Side-chain changes in a minibinder for prefoldin subunit 1

The target is prefoldin subunit 1 from land plants (Embryophyta).

Target sequence: MSRIPSFNSKLSGVILSFAFSFVMAAEINKEAFVELQGRLVETTSKLKHVQAQIRSKEAEKKRAFLTLEELGSLPEGTNTYRTLGKAFVLEPKDELIKEQQTKAEESDSAIATLVGSKEYLERQMKEVESNFRELLQNSPELARQVMAMSVS

Starting binder sequence: SNDDDADNERIKRLQIIFLIIYIMLGEQRYNELVAAGDDAEAEKVLKAAEADDKEIQKLIREL

Predicted starting complex, target first:
Amino acid sequence: MSRIPSFNSKLSGVILSFAFSFVMAAEINKEAFVELQGRLVETTSKLKHVQAQIRSKEAEKKRAFLTLEELGSLPEGTNTYRTLGKAFVLEPKDELIKEQQTKAEESDSAIATLVGSKEYLERQMKEVESNFRELLQNSPELARQVMAMSVS
Amino acid sequence: SNDDDADNERIKRLQIIFLIIYIMLGEQRYNELVAAGDDAEAEKVLKAAEADDKEIQKLIREL
């Protein structure tokens, strides 16, 4: 027993302050904690995915607007092309403009849907945090430390 | 965006809190294993707590 280093000797000072509180708060409902951990992991993964999808659609919209700006700056009679596989096919400028306008509109619609999903996931995340605080109600010292960290 | 920054900060704060609680539960498990004479499993628990502590420090720096 004495040959194994004490648990606290390997931890930073921040964790040591929590360790003192936790000795007094050892009655946490572990099954509820594991359930909340699972909800946190799932909600975090979904929220990060939706954030990435929004950034991707915003980038698509920005590219469409930049292409529209370039098309609008072209001299009269300029030949314009669409990629088709590894080749370029002549495409009238007005058709390219229409396609970019459609892409921008579709991107806006996708973003609106994704923002709704993001807002739902944000509410789920806040619910996880609220349930976590309820879980800690029988551990007032730990709850106080958690509350201090949750406040910006 | 500012909304994403707020969401990501909340996620990091919650991750820190969960890691702290894992370390605290790990201390209970460590003491149980040492009392039972299972030093090999106790050392594994300590190593996991050290890794979680390093992750907490990383997350705090990113806030």

All structures and outcomes described here are computed predictions that have not been tested by experiment.

The first trial changes L to Q at position 14, in the binder's first helix, where leucine rests against target residues L40, M125 and E129. Our model suggests that the change severely hinders recognition of the target. The variant cannot be placed on the target with any confidence. Glutamine probably brings an amide into a largely hydrophobic site, where it would shed water without gaining suitable partners. The starting design remains the running best.

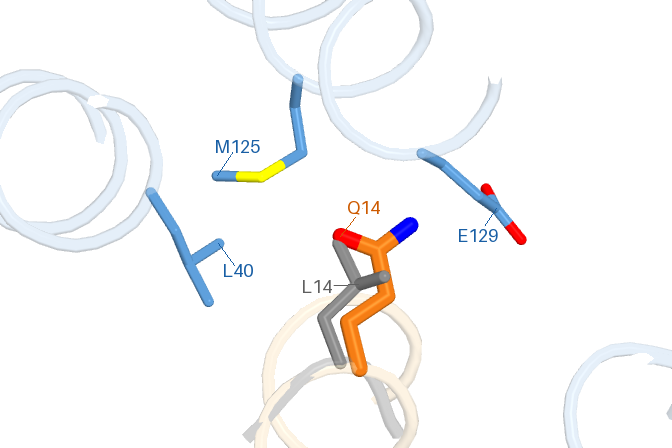
L to Q at position 14, laid onto the earlier design's pose, with the old side chain gray, the new one orange, and target L40, M125 and E129 blue. The close-ups each come from a single predicted structure, whose polar contacts are dashed; the text counts only contacts that most of the models share.

The second trial changes I to V at position 21, where the first helix meets the target's aromatic F33 and F132. Per the model, binding moves upward relative to the running best. Valine keeps both rings as partners, and elsewhere binder D53 gains contact with target I15. Being one carbon smaller, valine may let the helix settle more comfortably, although the local contacts show no difference. V21 is carried forward.

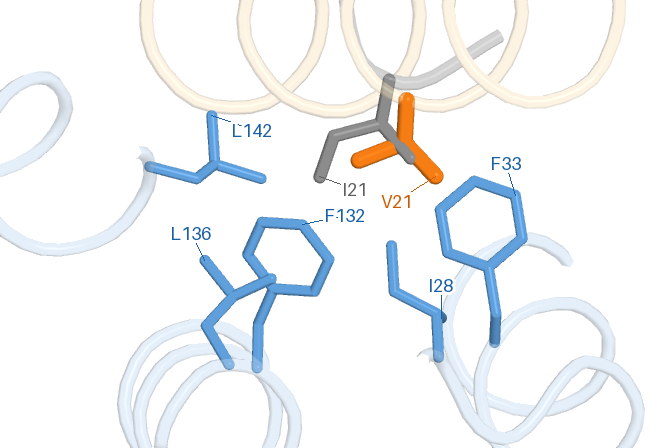
I to V at position 21, with target I28, F33, F132, L136 and L142.

Next comes Y to Q at position 22. This tyrosine lies against target F33 and Q37 and forms a hydrogen bond with the latter. Evaluated computationally, the change helps binding. Glutamine preserves the hydrogen bond and still touches F33. Among shifts elsewhere, binder I17 reaches target S150, while binder R10 loses target M125. The ring appears dispensable when a smaller polar group can make the same bond. Q22 joins V21 in the running best.

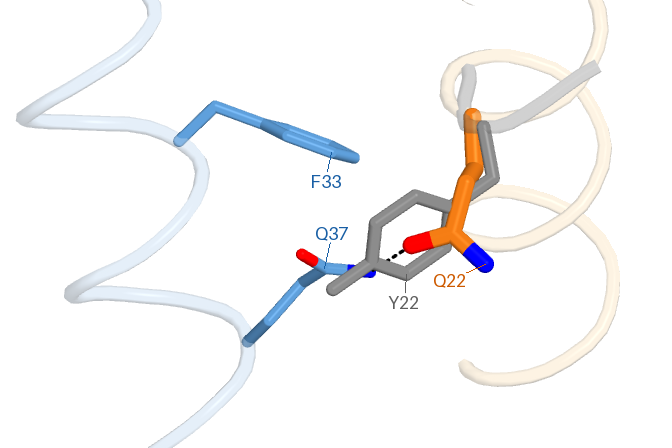
Y to Q at position 22, with target F33 and Q37.

In the binder's second helix, D to N at position 39 replaces an aspartate that has no lasting contact with the target in the running best. The change makes predicted binding essentially no different. Asparagine also finds no regular partner, suggesting that the charge here matters little. D39 stays.

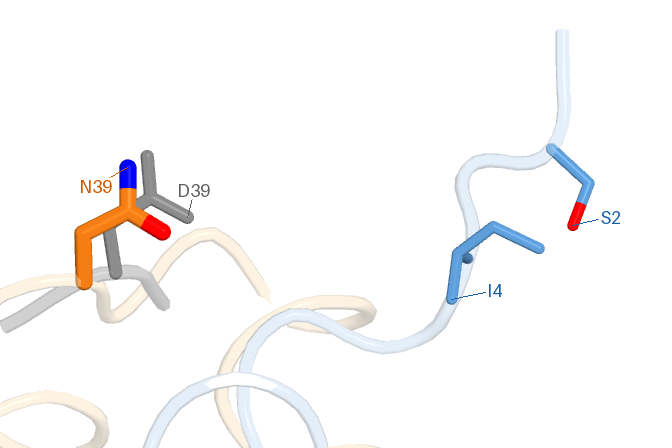
D to N at position 39, with target S2 and I4.

The fifth trial changes L to K at position 25, where the first helix sits against target A25, K30 and F33. Swapping in lysine is expected to leave a far weaker binder. No reliable bound arrangement emerges. A likely reason is that lysine puts a charge against nonpolar surface, with possible repulsion from target K30. The leucine is retained.

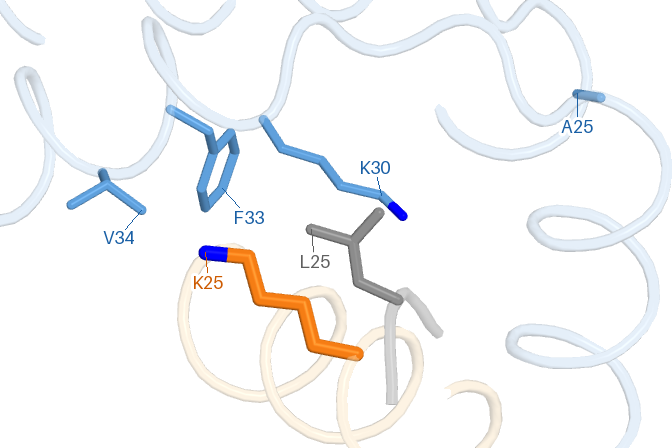
L to K at position 25, with target A25, K30, F33 and V34.

Near the start of the first helix, N to D at position 8 alters a side chain that hydrogen-bonds to target Q51. The prediction is that this probably impairs binding. Aspartate only grazes Q51, and the bond is gone. Asparagine can both donate and accept hydrogen bonds, whereas a carboxylate only accepts, which may explain the poorer match. The running best keeps N8.

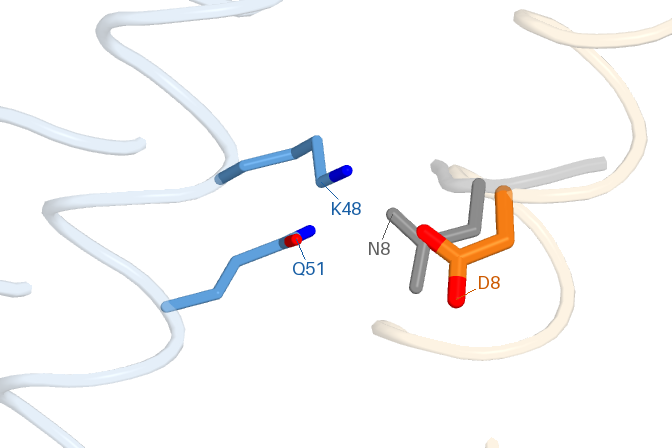
N to D at position 8, with target K48 and Q51.

The seventh trial, D to L at position 39, returns to the aspartate that lacks a stable target partner. Our model suggests that the change does not appreciably affect recognition. Leucine makes no persistent contact either, and binder I17 loses target S150. Since acidic, amide and hydrophobic side chains fare alike, this position seems to lie outside the working interface. The change is not kept.

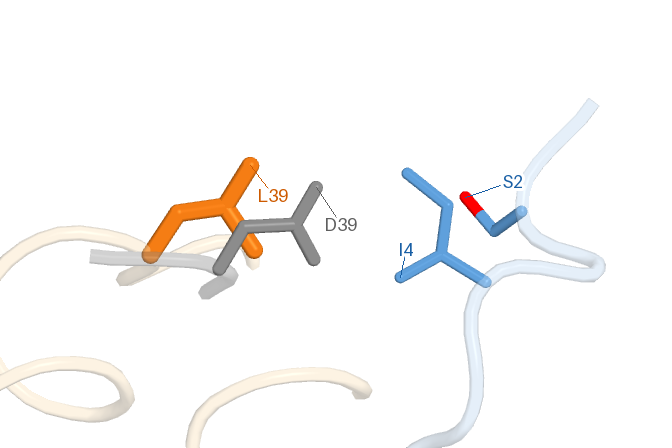
D to L at position 39, with target S2 and I4.

Also in the second helix, A to T at position 42 replaces an alanine with no consistent target contact. Per the model, binding moves neither up nor down to any clear degree. Threonine remains unengaged, so its added methyl and hydroxyl groups presumably have nothing to work with. Binder I17 again parts from target S150 without evident cost. A42 stays.

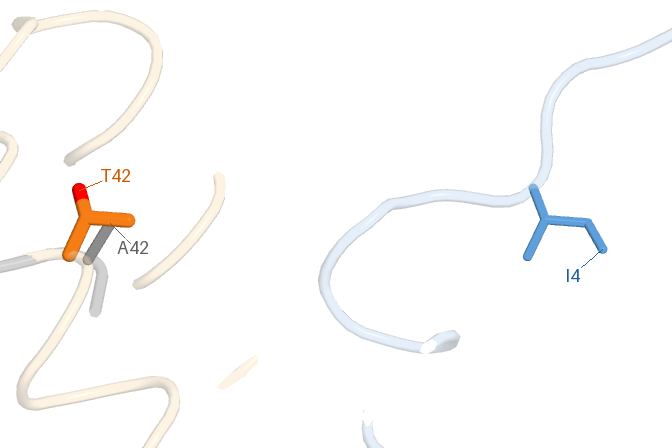
A to T at position 42, with target I4.

Further along that helix comes D to V at position 53. The aspartate touches L11 in a target loop and hydrogen-bonds to both the backbone and the side chain of the adjoining S12. In the computed evaluation, the change hurts binding greatly. Valine has no lasting hold on the target, and binder E50, I56 and Q57 lose target K10, I15 and S12, respectively. The aspartate's hydrogen bonds, which a valine side chain cannot make, probably anchor this whole stretch of helix. D53 is retained.

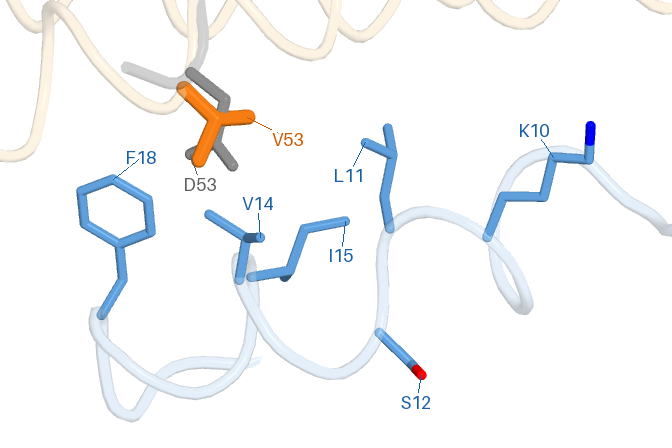
D to V at position 53, with target K10, L11, S12, V14, I15 and F18.

The tenth trial changes E to R at position 27, reversing the charge of a first-helix residue that leans on target F7. This leaves modelled binding about the same. Arginine keeps F7 and also reaches target F22, while binder I17 loses target S150. Contact with F7 probably relies on the hydrocarbon stem common to both side chains. The running best keeps E27.

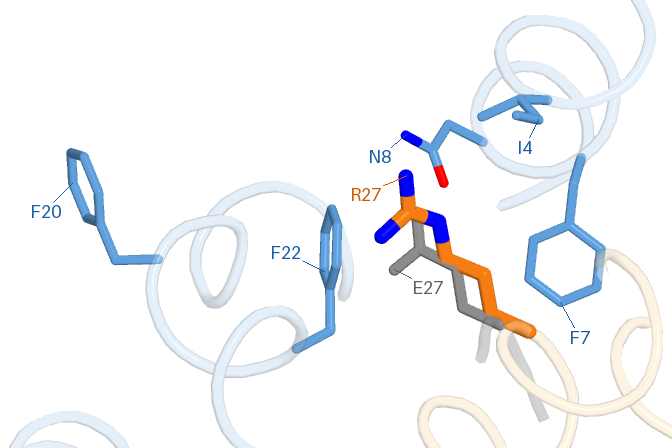
E to R at position 27, with target I4, F7, N8, F20 and F22.

The change L to A at position 46 shortens a second-helix side chain that touches target F7 and K10. Swapping in alanine is predicted to leave a roughly equally good binder. Alanine keeps K10 but not F7, and some other contacts lapse, including that of binder E50 with target K10. Meanwhile binder I20 and M24 gain target F20, and binder I23 gains target L11, which may offset the losses. L46 stays.

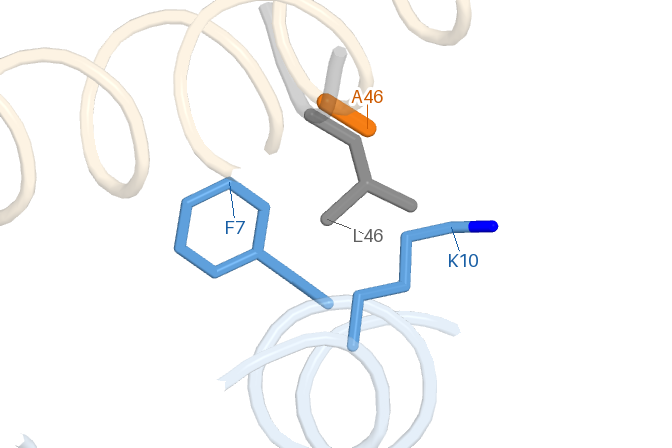
L to A at position 46, with target F7 and K10.

The twelfth trial changes L to Y at position 14, replacing the leucine seated among target L40, M125 and E129. By the model's account, this probably impairs binding severely. Tyrosine keeps E129, touches target M147 and hydrogen-bonds to target R133, but abandons L40 and M125. Binder R10 also comes close to the like charge of R133. The ring seems too bulky for the leucine's site, and its new contacts evidently do not make up the loss. L14 is retained.

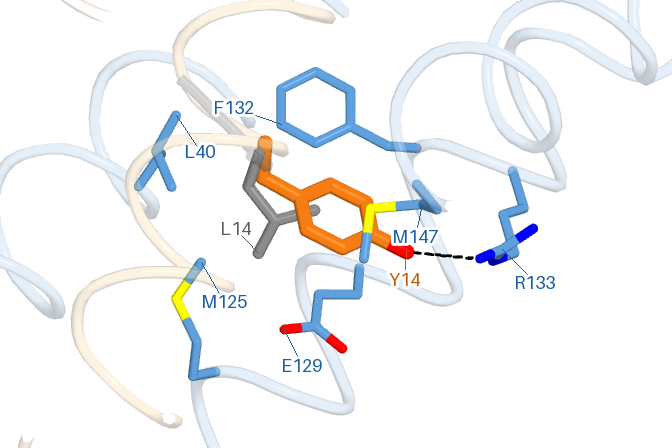
L to Y at position 14, with target L40, M125, E129, F132, R133 and M147.

Next, N to Y at position 8 replaces the amide that hydrogen-bonds to target Q51. Our model suggests that the change greatly hinders recognition. Tyrosine hardly meets Q51. Binder D4 loses both Q51 and its salt bridge to target R55, and binder D7 loses target L47. Like aspartate, tyrosine forfeits the hydrogen bond, and its bulk may also pry this end of the helix away. N8 stays.

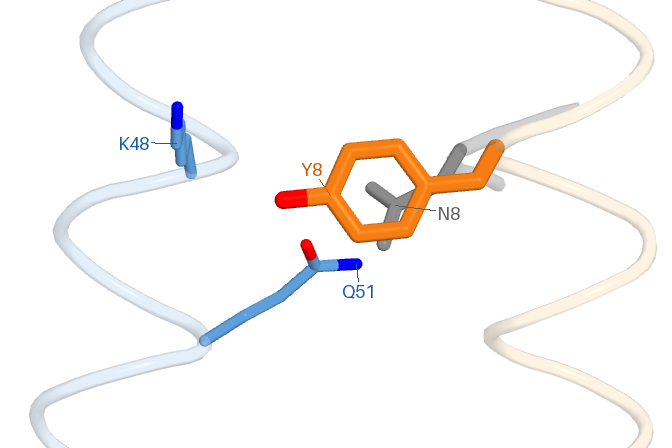
N to Y at position 8, with target K48 and Q51.

The change L to M at position 14 puts an unbranched hydrophobic chain where leucine contacts target L40, M125 and E129. Per the model, binding moves downward relative to the running best. Methionine holds L40 and E129 but loses M125. Taken with glutamine and tyrosine, which both cost more, this suggests that the site needs leucine's compact, branched shape as well as its hydrophobicity. The leucine remains.

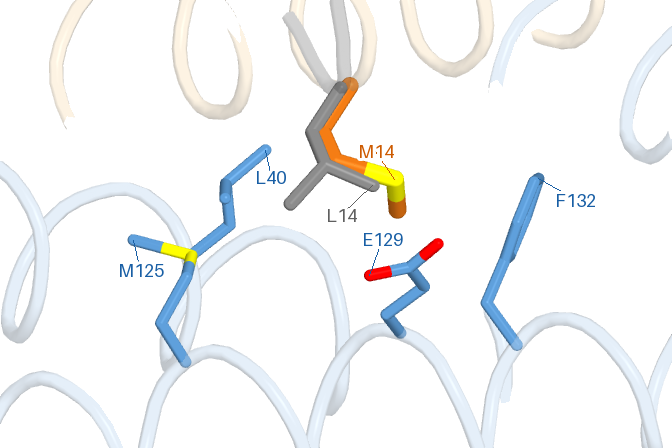
L to M at position 14, with target L40, M125, E129 and F132.

The fifteenth trial changes E to M at position 27, removing the charge from the side chain beside target F7. Evaluated in the model, the change neither helps nor hurts binding noticeably. Methionine touches F7 as glutamate and arginine do, supporting the inference that a long side chain serves here whatever its charge. E27 is kept.

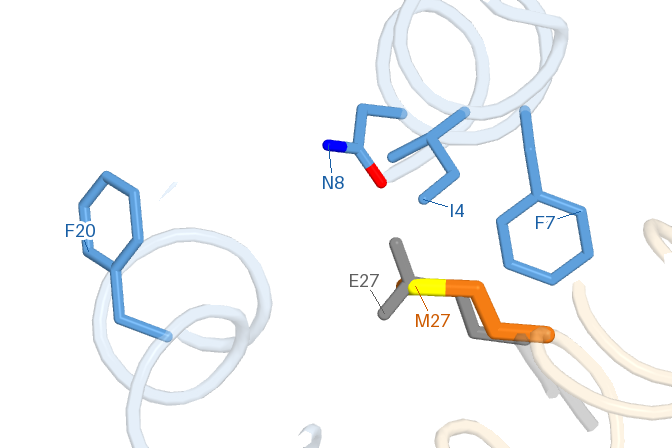
E to M at position 27, with target I4, F7, N8 and F20.

Near the end of the second helix, I to K at position 60 replaces an isoleucine that only brushes target V14. The change makes predicted binding stronger. Lysine hydrogen-bonds to the backbone of target M149. Binder I16 and I20 gain target S150, and I20 also gains target V146, while binder Q22 loses target F33. The long, amine-tipped side chain may tether the target's C-terminal end and draw it against the binder's first helix. K60 enters the running best.

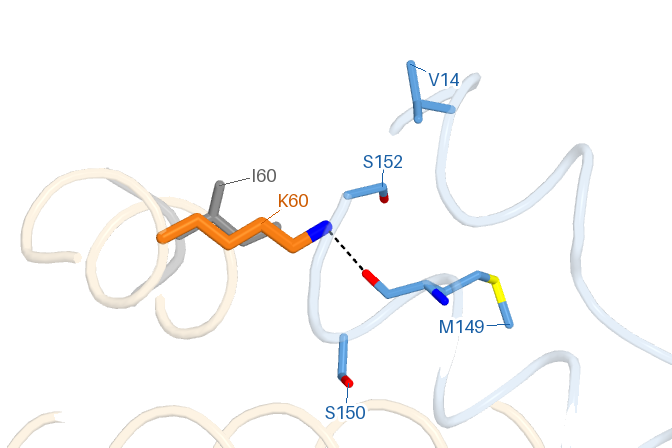
I to K at position 60, with target V14, M149, S150 and S152.

The best design overall combines I to V at position 21, Y to Q at position 22 and I to K at position 60. It is predicted to bind far better than the starting design, and its interface is modelled with confidence.

Final binder sequence: SNDDDADNERIKRLQIIFLIVQIMLGEQRYNELVAAGDDAEAEKVLKAAEADDKEIQKLKREL

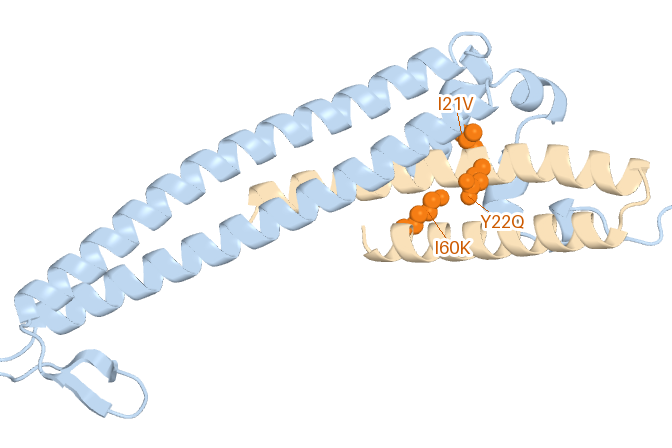
The whole final complex, with the target pale blue, the binder pale orange, and side chains that differ from the start shown as orange spheres.

The predictions favor a binder whose first helix presents a closely fitted hydrophobic face: leucine at position 14 against target L40 and M125, valine at position 21 against target F33 and F132, and leucine at position 25 against target A25, K30 and F33. Binder I11, I17 and F18 also line this face, though no trial tests them. Around it, the favored side chains make specific hydrogen bonds: binder N8 to target Q51, Q22 to target Q37, D53 to target S12 and K60 to the backbone of target M149.

Binder positions 27, 39, 42 and 46 tolerate the changes tried but gain nothing from them. The predictions argue against a polar, aromatic or unbranched replacement at position 14, a positive charge at position 25, and side chains that give up the hydrogen bonds at positions 8 and 53.